Client: A leucine on one of the target's helices lies where my minibinder's first and third helices both make contact. The target is a bacterial DUF433 domain-containing protein, or possibly one domain of it: MKTKKNSSVISVDPEVLGGTPVFRGTRVPVERLFEYLEGSYSLKEFLDDFPSVKKEQAIKALKNAGKLLVA

The starting binder is: SVEAIAALIEFMFNFLLGEYMSDKEKEEFKKYAVNNKKFLKKEKKKSIKELDSAIKNASGKDKMRYRLMLILLKVVYEQVFDIVDKDIRAANQ

Modelled complex:
């Protein structure tokens, strides 16, 4: 069934990096994106370094992070 | 204001993801962005300066929120300008 916890852009699997949230279809931690952006790298630079991650996946993760900060 | 910046970030994400915007609205925003790139760069700098000030004056949850907003603001402008630059190149071919 379609639930909000089954996001198509992020997966959590105990067999993948001990259950660390990764971009679906990859072993790239979602946290790596935020580390890059905090460290003054661009989204383009992140995508160049992690080509298995699609641009729309990264943008969706960023929008979702923004929603979690709304009080 | 920080609230206006938050609304702008949400608007630009909706544009980038193609959600909550009609094809007409997307095309209108794209035309506006192409014609106003210099103004948008100026507005980006102003918004960054405003968020930097808000971060300095904030604590706790608000400070973390504003830092995330700064990250998001930079990304949405980067993506909008990438689309604008690609459209300009296509028109010049």
């Amino acid at each position: 069934m379609k639930t909000k916890k089954n996001s198509s852009v992020i997966s959590v699997d105990p067999e993948v990096l001990g259950g660390t949230p990764v971009f679906r279809g990859t072993r790239v931690p979602v946290e790596r994106l935020f580390e890059y952006l905090e460290g003054s790298y661009s989204l383009k630079e992140f995508l160049d370094d992690f080509p298995s991650v699609k641009k729309e996946q990264a943008i969706k993760a960023l929008k979702n992070a923004g929603k979690l900060l709304v009080a | 204001s920080v609230e206006a910046i938050a609304a702008l970030i949400e608007f630009m994400f909706n544009f980038l993801l193609g959600e909550y915007m009609s094809d007409k609205e997307k095309e209108e925003f794209k035309k506006y962005a192409v014609n106003n790139k210099k103004f948008l760069k100026k507005e980006k700098k102003k918004s960054i300066k405003e968020l930097d000030s808000a971060i300095k004056n904030a604590s706790g949850k608000d400070k973390m929120r504003y830092r995330l907003m700064l990250i998001l603001l930079k990304v949405v402008y980067e993506q909008v300008f990438d689309i604008v630059d690609k459209d300009i190149r296509a028109a010049n071919q």

Consultant: That leucine, Leu62, belongs to a mostly helical site that mixes hydrophobic and charged side chains. The structures and effects on binding here come from a prediction model, so they are presumably sensible estimates, but none is measured. Each trial is compared with the template, the best design so far.

Client: What happens with p.Leu72Gln, in the binder's third helix? The leucine rests against target Leu62.

Consultant: It ranks higher and becomes the template. Gln72 hydrogen-bonds to the backbone of Leu62, while binder Leu17 and Arg65 lose touch with target Lys63 and Leu69, respectively. A polar group probably suits this spot because it finds a backbone partner.

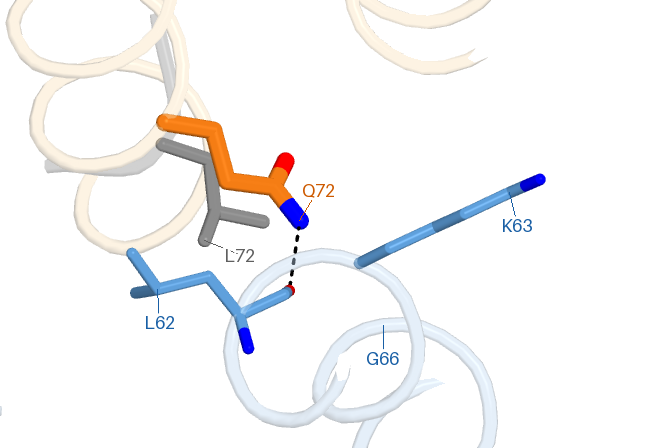
The p.Leu72Gln change, with the old side chain gray, the new one orange, and target Leu62, Lys63 and Gly66 blue. These views use one predicted model apiece and draw its polar contacts as dashes; the text goes by what most predictions agree on, which may be fewer bonds.

Client: Further along that helix, Lys86 sits near another positive charge, target Lys55. How does p.Lys86Glu fare?

Consultant: Predicted binding is about the same, so the template stays. Glu86 makes no lasting contact with the target, and the original repulsion may cost little.

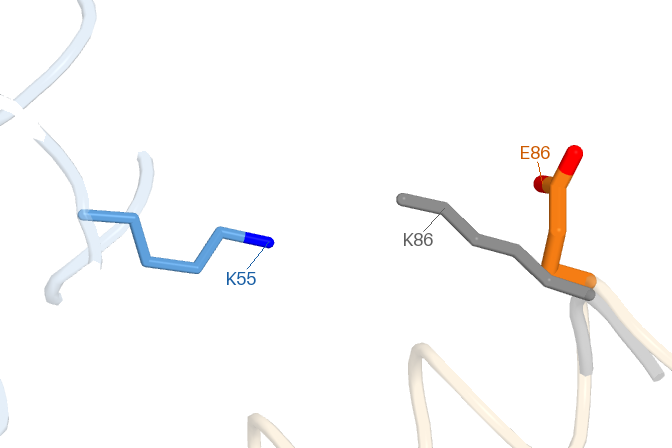
Binder p.Lys86Glu beside target Lys55.

Client: In the binder's first helix, Phe13 lies against target Ile59, Leu62 and Lys63. What about p.Phe13Met?

Consultant: It ranks about level and is not kept. Methionine still reaches Leu62 and Lys63, though not Ile59, which suggests that the aromatic ring is dispensable.

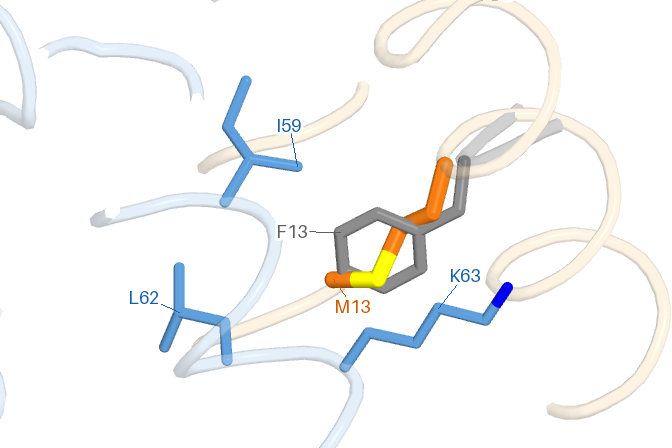
Binder p.Phe13Met with target Ile59, Leu62 and Lys63.

Client: Suppose p.Phe13Val, at that same spot, comes with p.Leu68Asn. Leu68, in the third helix, touches target Ala65 and Leu69.

Consultant: The pair gives a far poorer predicted binder and is dropped. Val13 retains only Lys63, and Asn68 only Leu69. Binder Leu16 gains target Ile59, but the hydrogen bonds from binder Asn14 to target Lys63 and from binder Gln72 to target Leu62 disappear. The replacements may fill the interface poorly, though neither can be blamed alone.

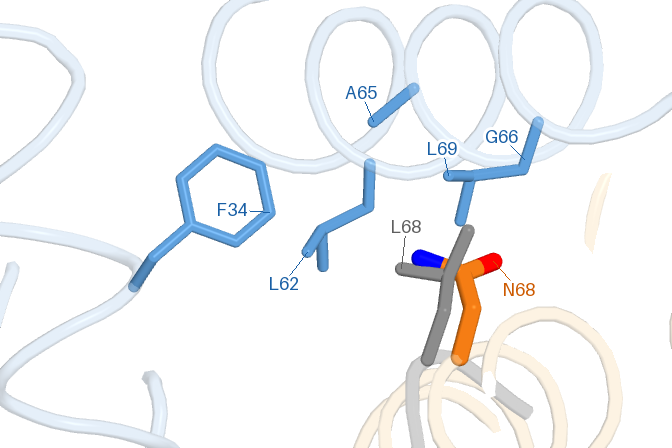
Binder p.Leu68Asn among target Phe34, Leu62, Ala65, Gly66 and Leu69.

Client: And p.Leu68His by itself, replacing the leucine against target Ala65 and Leu69?

Consultant: Predicted affinity is lower, so leucine stays. Histidine touches target Phe34, Ala65 and Gly66 and hydrogen-bonds to the Gly66 backbone, but loses Leu69. This nonpolar patch seems to prefer a hydrophobic side chain even to one that adds a hydrogen bond.

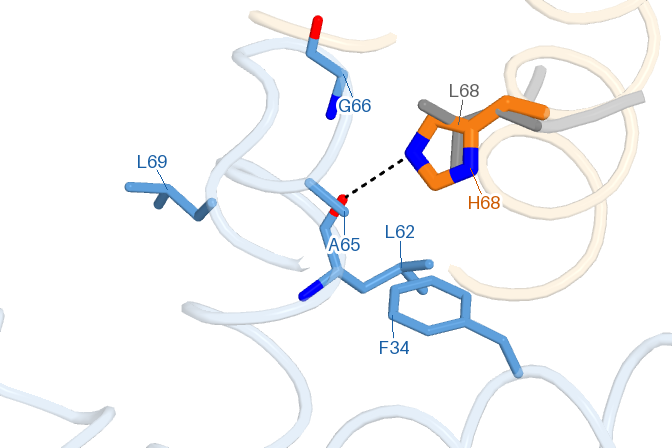
Binder p.Leu68His with target Phe34, Leu62, Ala65, Gly66 and Leu69.

Client: The template still has Phe13 against target Ile59, Leu62 and Lys63. What does p.Phe13Gln do?

Consultant: It is predicted to stabilize the complex and is carried forward. Gln13 touches only Lys63, but binder Leu16 now meets target Ile59, Leu17 meets target Glu56, and Lys61 meets target Leu69. Binder Lys86 is also no longer close to target Lys55. Glutamine may let its neighbors settle better while offering a polar tip beside a lysine. Losing the ring is probably not the whole explanation, since methionine brings no gain.

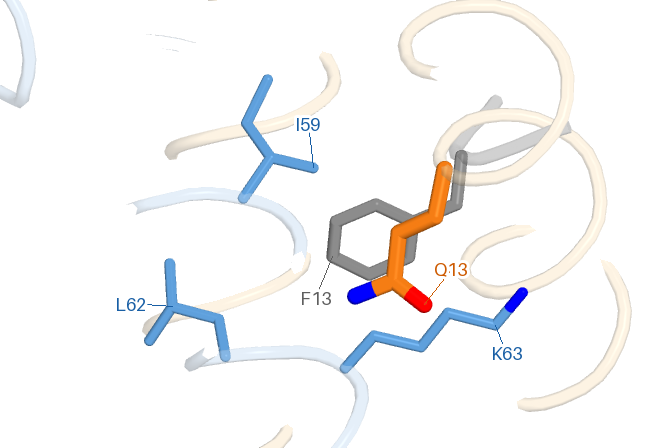
Binder p.Phe13Gln facing target Ile59, Leu62 and Lys63.

Client: Glu78, in the third helix, touches target Leu43 and hydrogen-bonds to the backbone there and at Lys44. How about p.Glu78Asp?

Consultant: That trial ranks lower, and glutamate remains. Asp78 has no persistent target contact. It carries the same charge but is one carbon shorter, so it probably cannot reach those backbone groups.

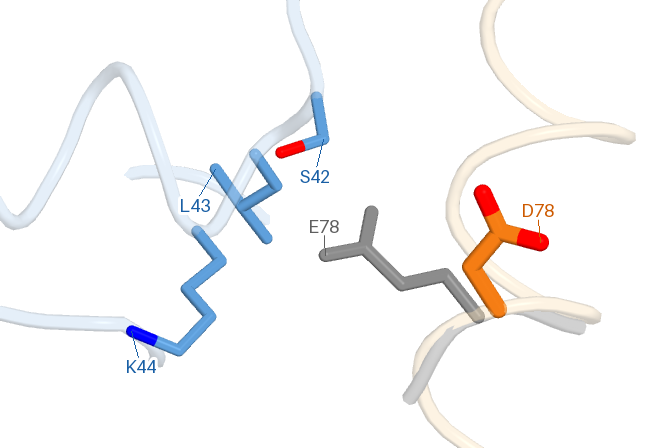
Binder p.Glu78Asp near target Ser42, Leu43 and Lys44.

Client: Take p.Ile71Leu with p.Asp87Glu, both in the third helix. Ile71 leans on target Leu37 and Glu38, while Asp87 has no regular partner on the target.

Consultant: Predicted binding is stronger, and both changes enter the template. Leu71 keeps the same partners, Glu87 stays unengaged, and binder Gln72 now nestles against target Leu62 as well as bonding to it. Leucine's different branching may improve the fit, but this trial cannot separate the two changes.

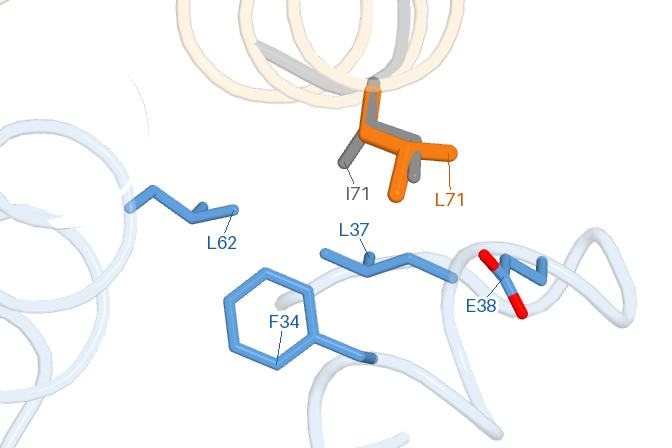
Binder p.Ile71Leu with target Phe34, Leu37, Glu38 and Leu62.

Client: A turn away, binder Arg67 only grazes target Glu38. What comes of p.Arg67Lys?

Consultant: Predicted affinity hardly moves, and arginine stays. Lys67 holds no consistent contact with the target, so the marginal interaction presumably contributes little.

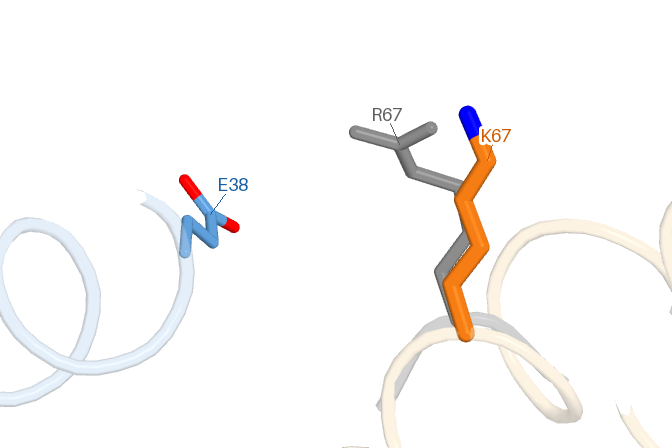
Binder p.Arg67Lys beside target Glu38.

Client: Val75, in the third helix, sits among target Leu37, Leu43 and Leu62. What about p.Val75Ile?

Consultant: It ranks far lower and is set aside. Isoleucine touches the same leucines, so the contacts do not explain the drop. Possibly the space is too tight for an extra carbon.

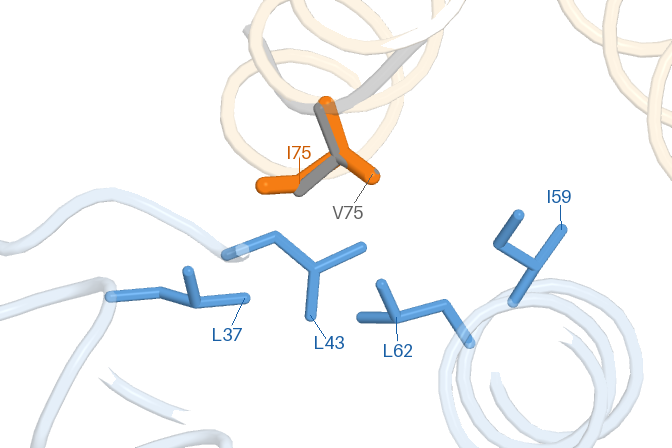
Binder p.Val75Ile among target Leu37, Leu43, Ile59 and Leu62.

Client: Earlier in that helix, Met64 just brushes target Leu69. How does p.Met64Leu compare?

Consultant: The ranking is essentially unchanged, and the template stands. Leu64 makes the same faint contact, as might be expected at the rim of an interface.

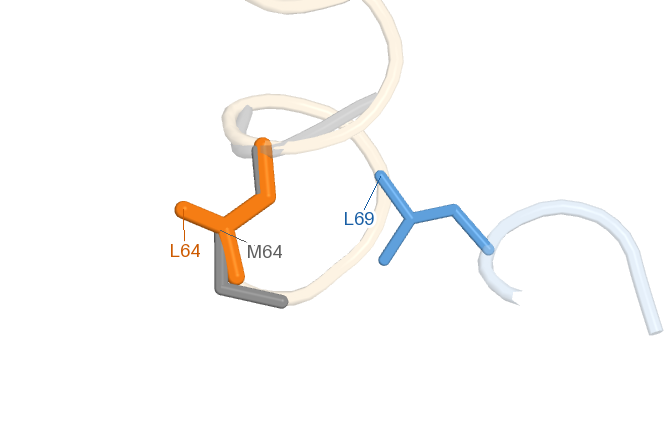
Binder p.Met64Leu next to target Leu69.

Client: Glu19, in a binder loop, forms salt bridges with target Lys60 and Lys63. What if p.Glu19Phe accompanies p.Val75Ala, at the valine among the target's leucines?

Consultant: Together they are predicted to destabilize the complex greatly, and neither is kept. Phe19 lies against Lys60 without the salt bridges, and Ala75 only skims target Leu43 and Leu62. Binder Glu10 picks up a salt bridge to Lys63, while binder Arg65 loses target Val70. Lost charge pairing and an underfilled hollow could both contribute.

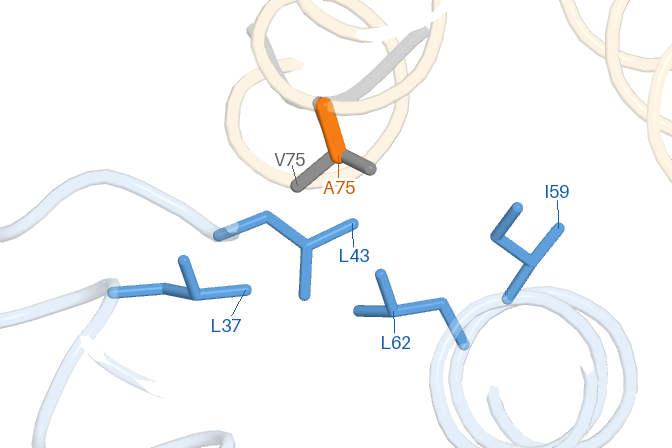
Binder p.Val75Ala with target Leu37, Leu43, Ile59 and Leu62.

Client: And p.Val75Trp alone, where valine meets target Leu37, Leu43 and Leu62?

Consultant: Predicted binding is much weaker, so valine stays. The binder cannot be placed reliably on the target, leaving no new contacts to interpret. Tryptophan is probably too bulky, which would agree with the isoleucine result.

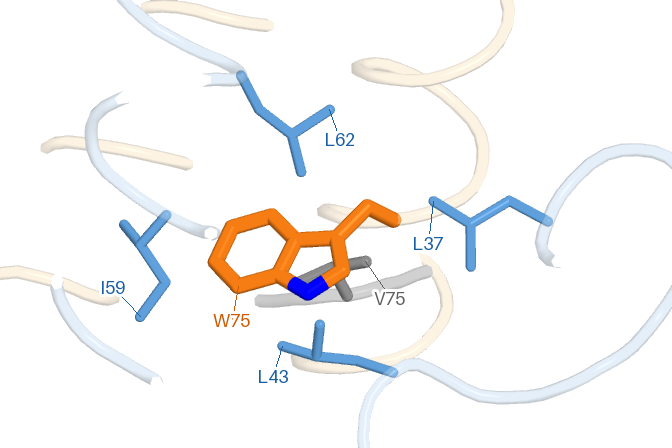
Binder p.Val75Trp and target Leu37, Leu43, Ile59 and Leu62.

Client: One turn on, binder Gln79 contacts target Leu43 and Lys55. What does p.Gln79Tyr give?

Consultant: A much poorer predicted binder, which is not carried forward. Tyrosine keeps those partners, but binder Gln72 loses its close fit against target Leu62. The rigid ring may nudge the helix out of place.

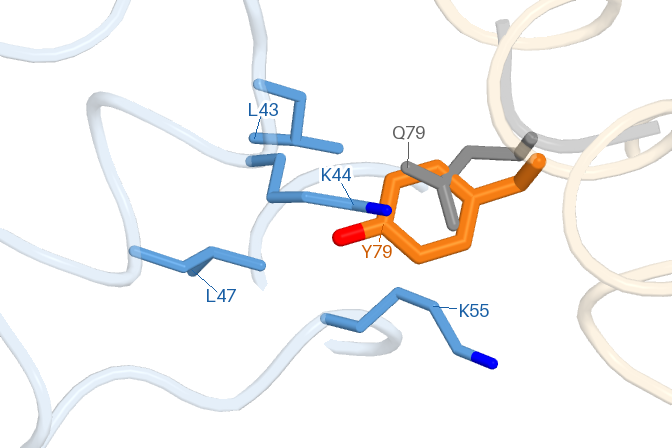
Binder p.Gln79Tyr with target Leu43, Lys44, Leu47 and Lys55.

Client: Consider p.Leu17His plus p.Glu78Thr. Leu17, in the first helix, touches target Glu56, Ile59 and Lys60. Glu78 lies against target Ser42 and Leu43 and bonds to the backbone of Leu43 and Lys44.

Consultant: Predicted affinity is far lower, and the template keeps both original residues. No trustworthy arrangement of the complex emerges. Threonine is probably too short, as aspartate seems to be, and histidine may spoil a hydrophobic contact, but their shares are unknown.

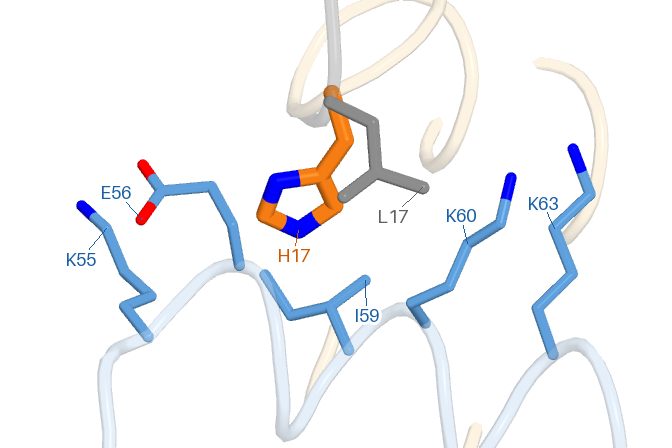
Binder p.Leu17His, laid onto the template's pose, with target Lys55, Glu56, Ile59, Lys60 and Lys63.

Client: What about p.Arg65Lys with p.Leu71Pro, in the third helix? Arg65 touches target Val70, and Leu71 meets target Leu37 and Glu38.

Consultant: This pair ranks lower and is not adopted. Lys65 has only a glancing contact with target Leu69, and Pro71 keeps Leu37 but loses Glu38. Proline lacks the backbone hydrogen that helps hold a helix together, making it a plausible cause, though its effect is not isolated.

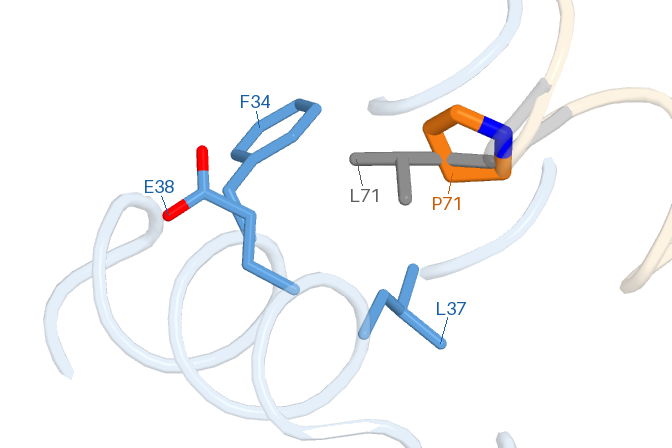
Binder p.Leu71Pro near target Phe34, Leu37 and Glu38.

Client: Which design ranks highest overall?

Consultant: The one carrying p.Phe13Gln, p.Ile71Leu, p.Leu72Gln and p.Asp87Glu. It ranks far higher than the start, and its interface is predicted with confidence. Its sequence is: SVEAIAALIEFMQNFLLGEYMSDKEKEEFKKYAVNNKKFLKKEKKKSIKELDSAIKNASGKDKMRYRLMLLQLKVVYEQVFDIVDKEIRAANQ

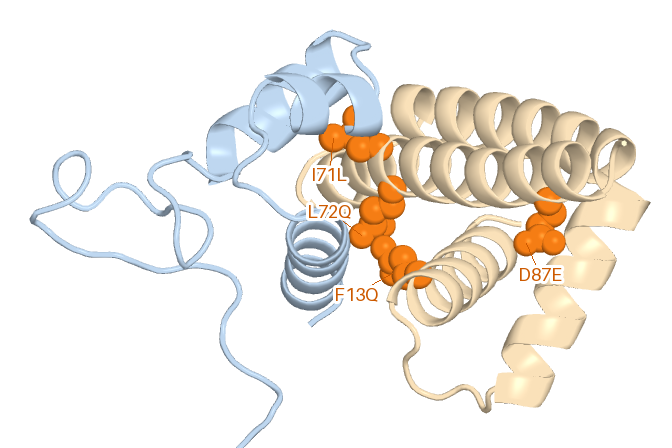
The whole final complex, with the target pale blue, the binder pale orange, and side chains that differ from the start as orange spheres.

Client: So what does this target want from a binder?

Consultant: The predictions favor closely fitted aliphatic side chains along the binder's third helix: Leu68 against target Ala65 and Leu69, Leu71 against target Leu37 and Glu38, and especially Val75 among the target's leucines. They also favor polar side chains long enough to reach the target's backbone, with binder Gln72 bonding to Leu62 and binder Glu78 to Leu43 and Lys44. Glutamine is preferred over the aromatic alternatives at binder positions 13 and 79.

In the best design, binder Leu16 and Leu17 cover target Ile59, binder Asn14 bonds to target Lys63, and binder Glu19 pairs with target Lys60 and Lys63, though no trial tests these alone. Binder positions 64, 67 and 86 appear tolerant of the changes tried.

On the binder, the predictions argue against going larger than valine at 75, shortening the acid at 78, or placing histidine at 68 or tyrosine at 79. Less certainly, because the changes come in pairs, they also discourage shrinking Val75, making Leu17 polar, removing the charge at 19, or putting proline in the third helix.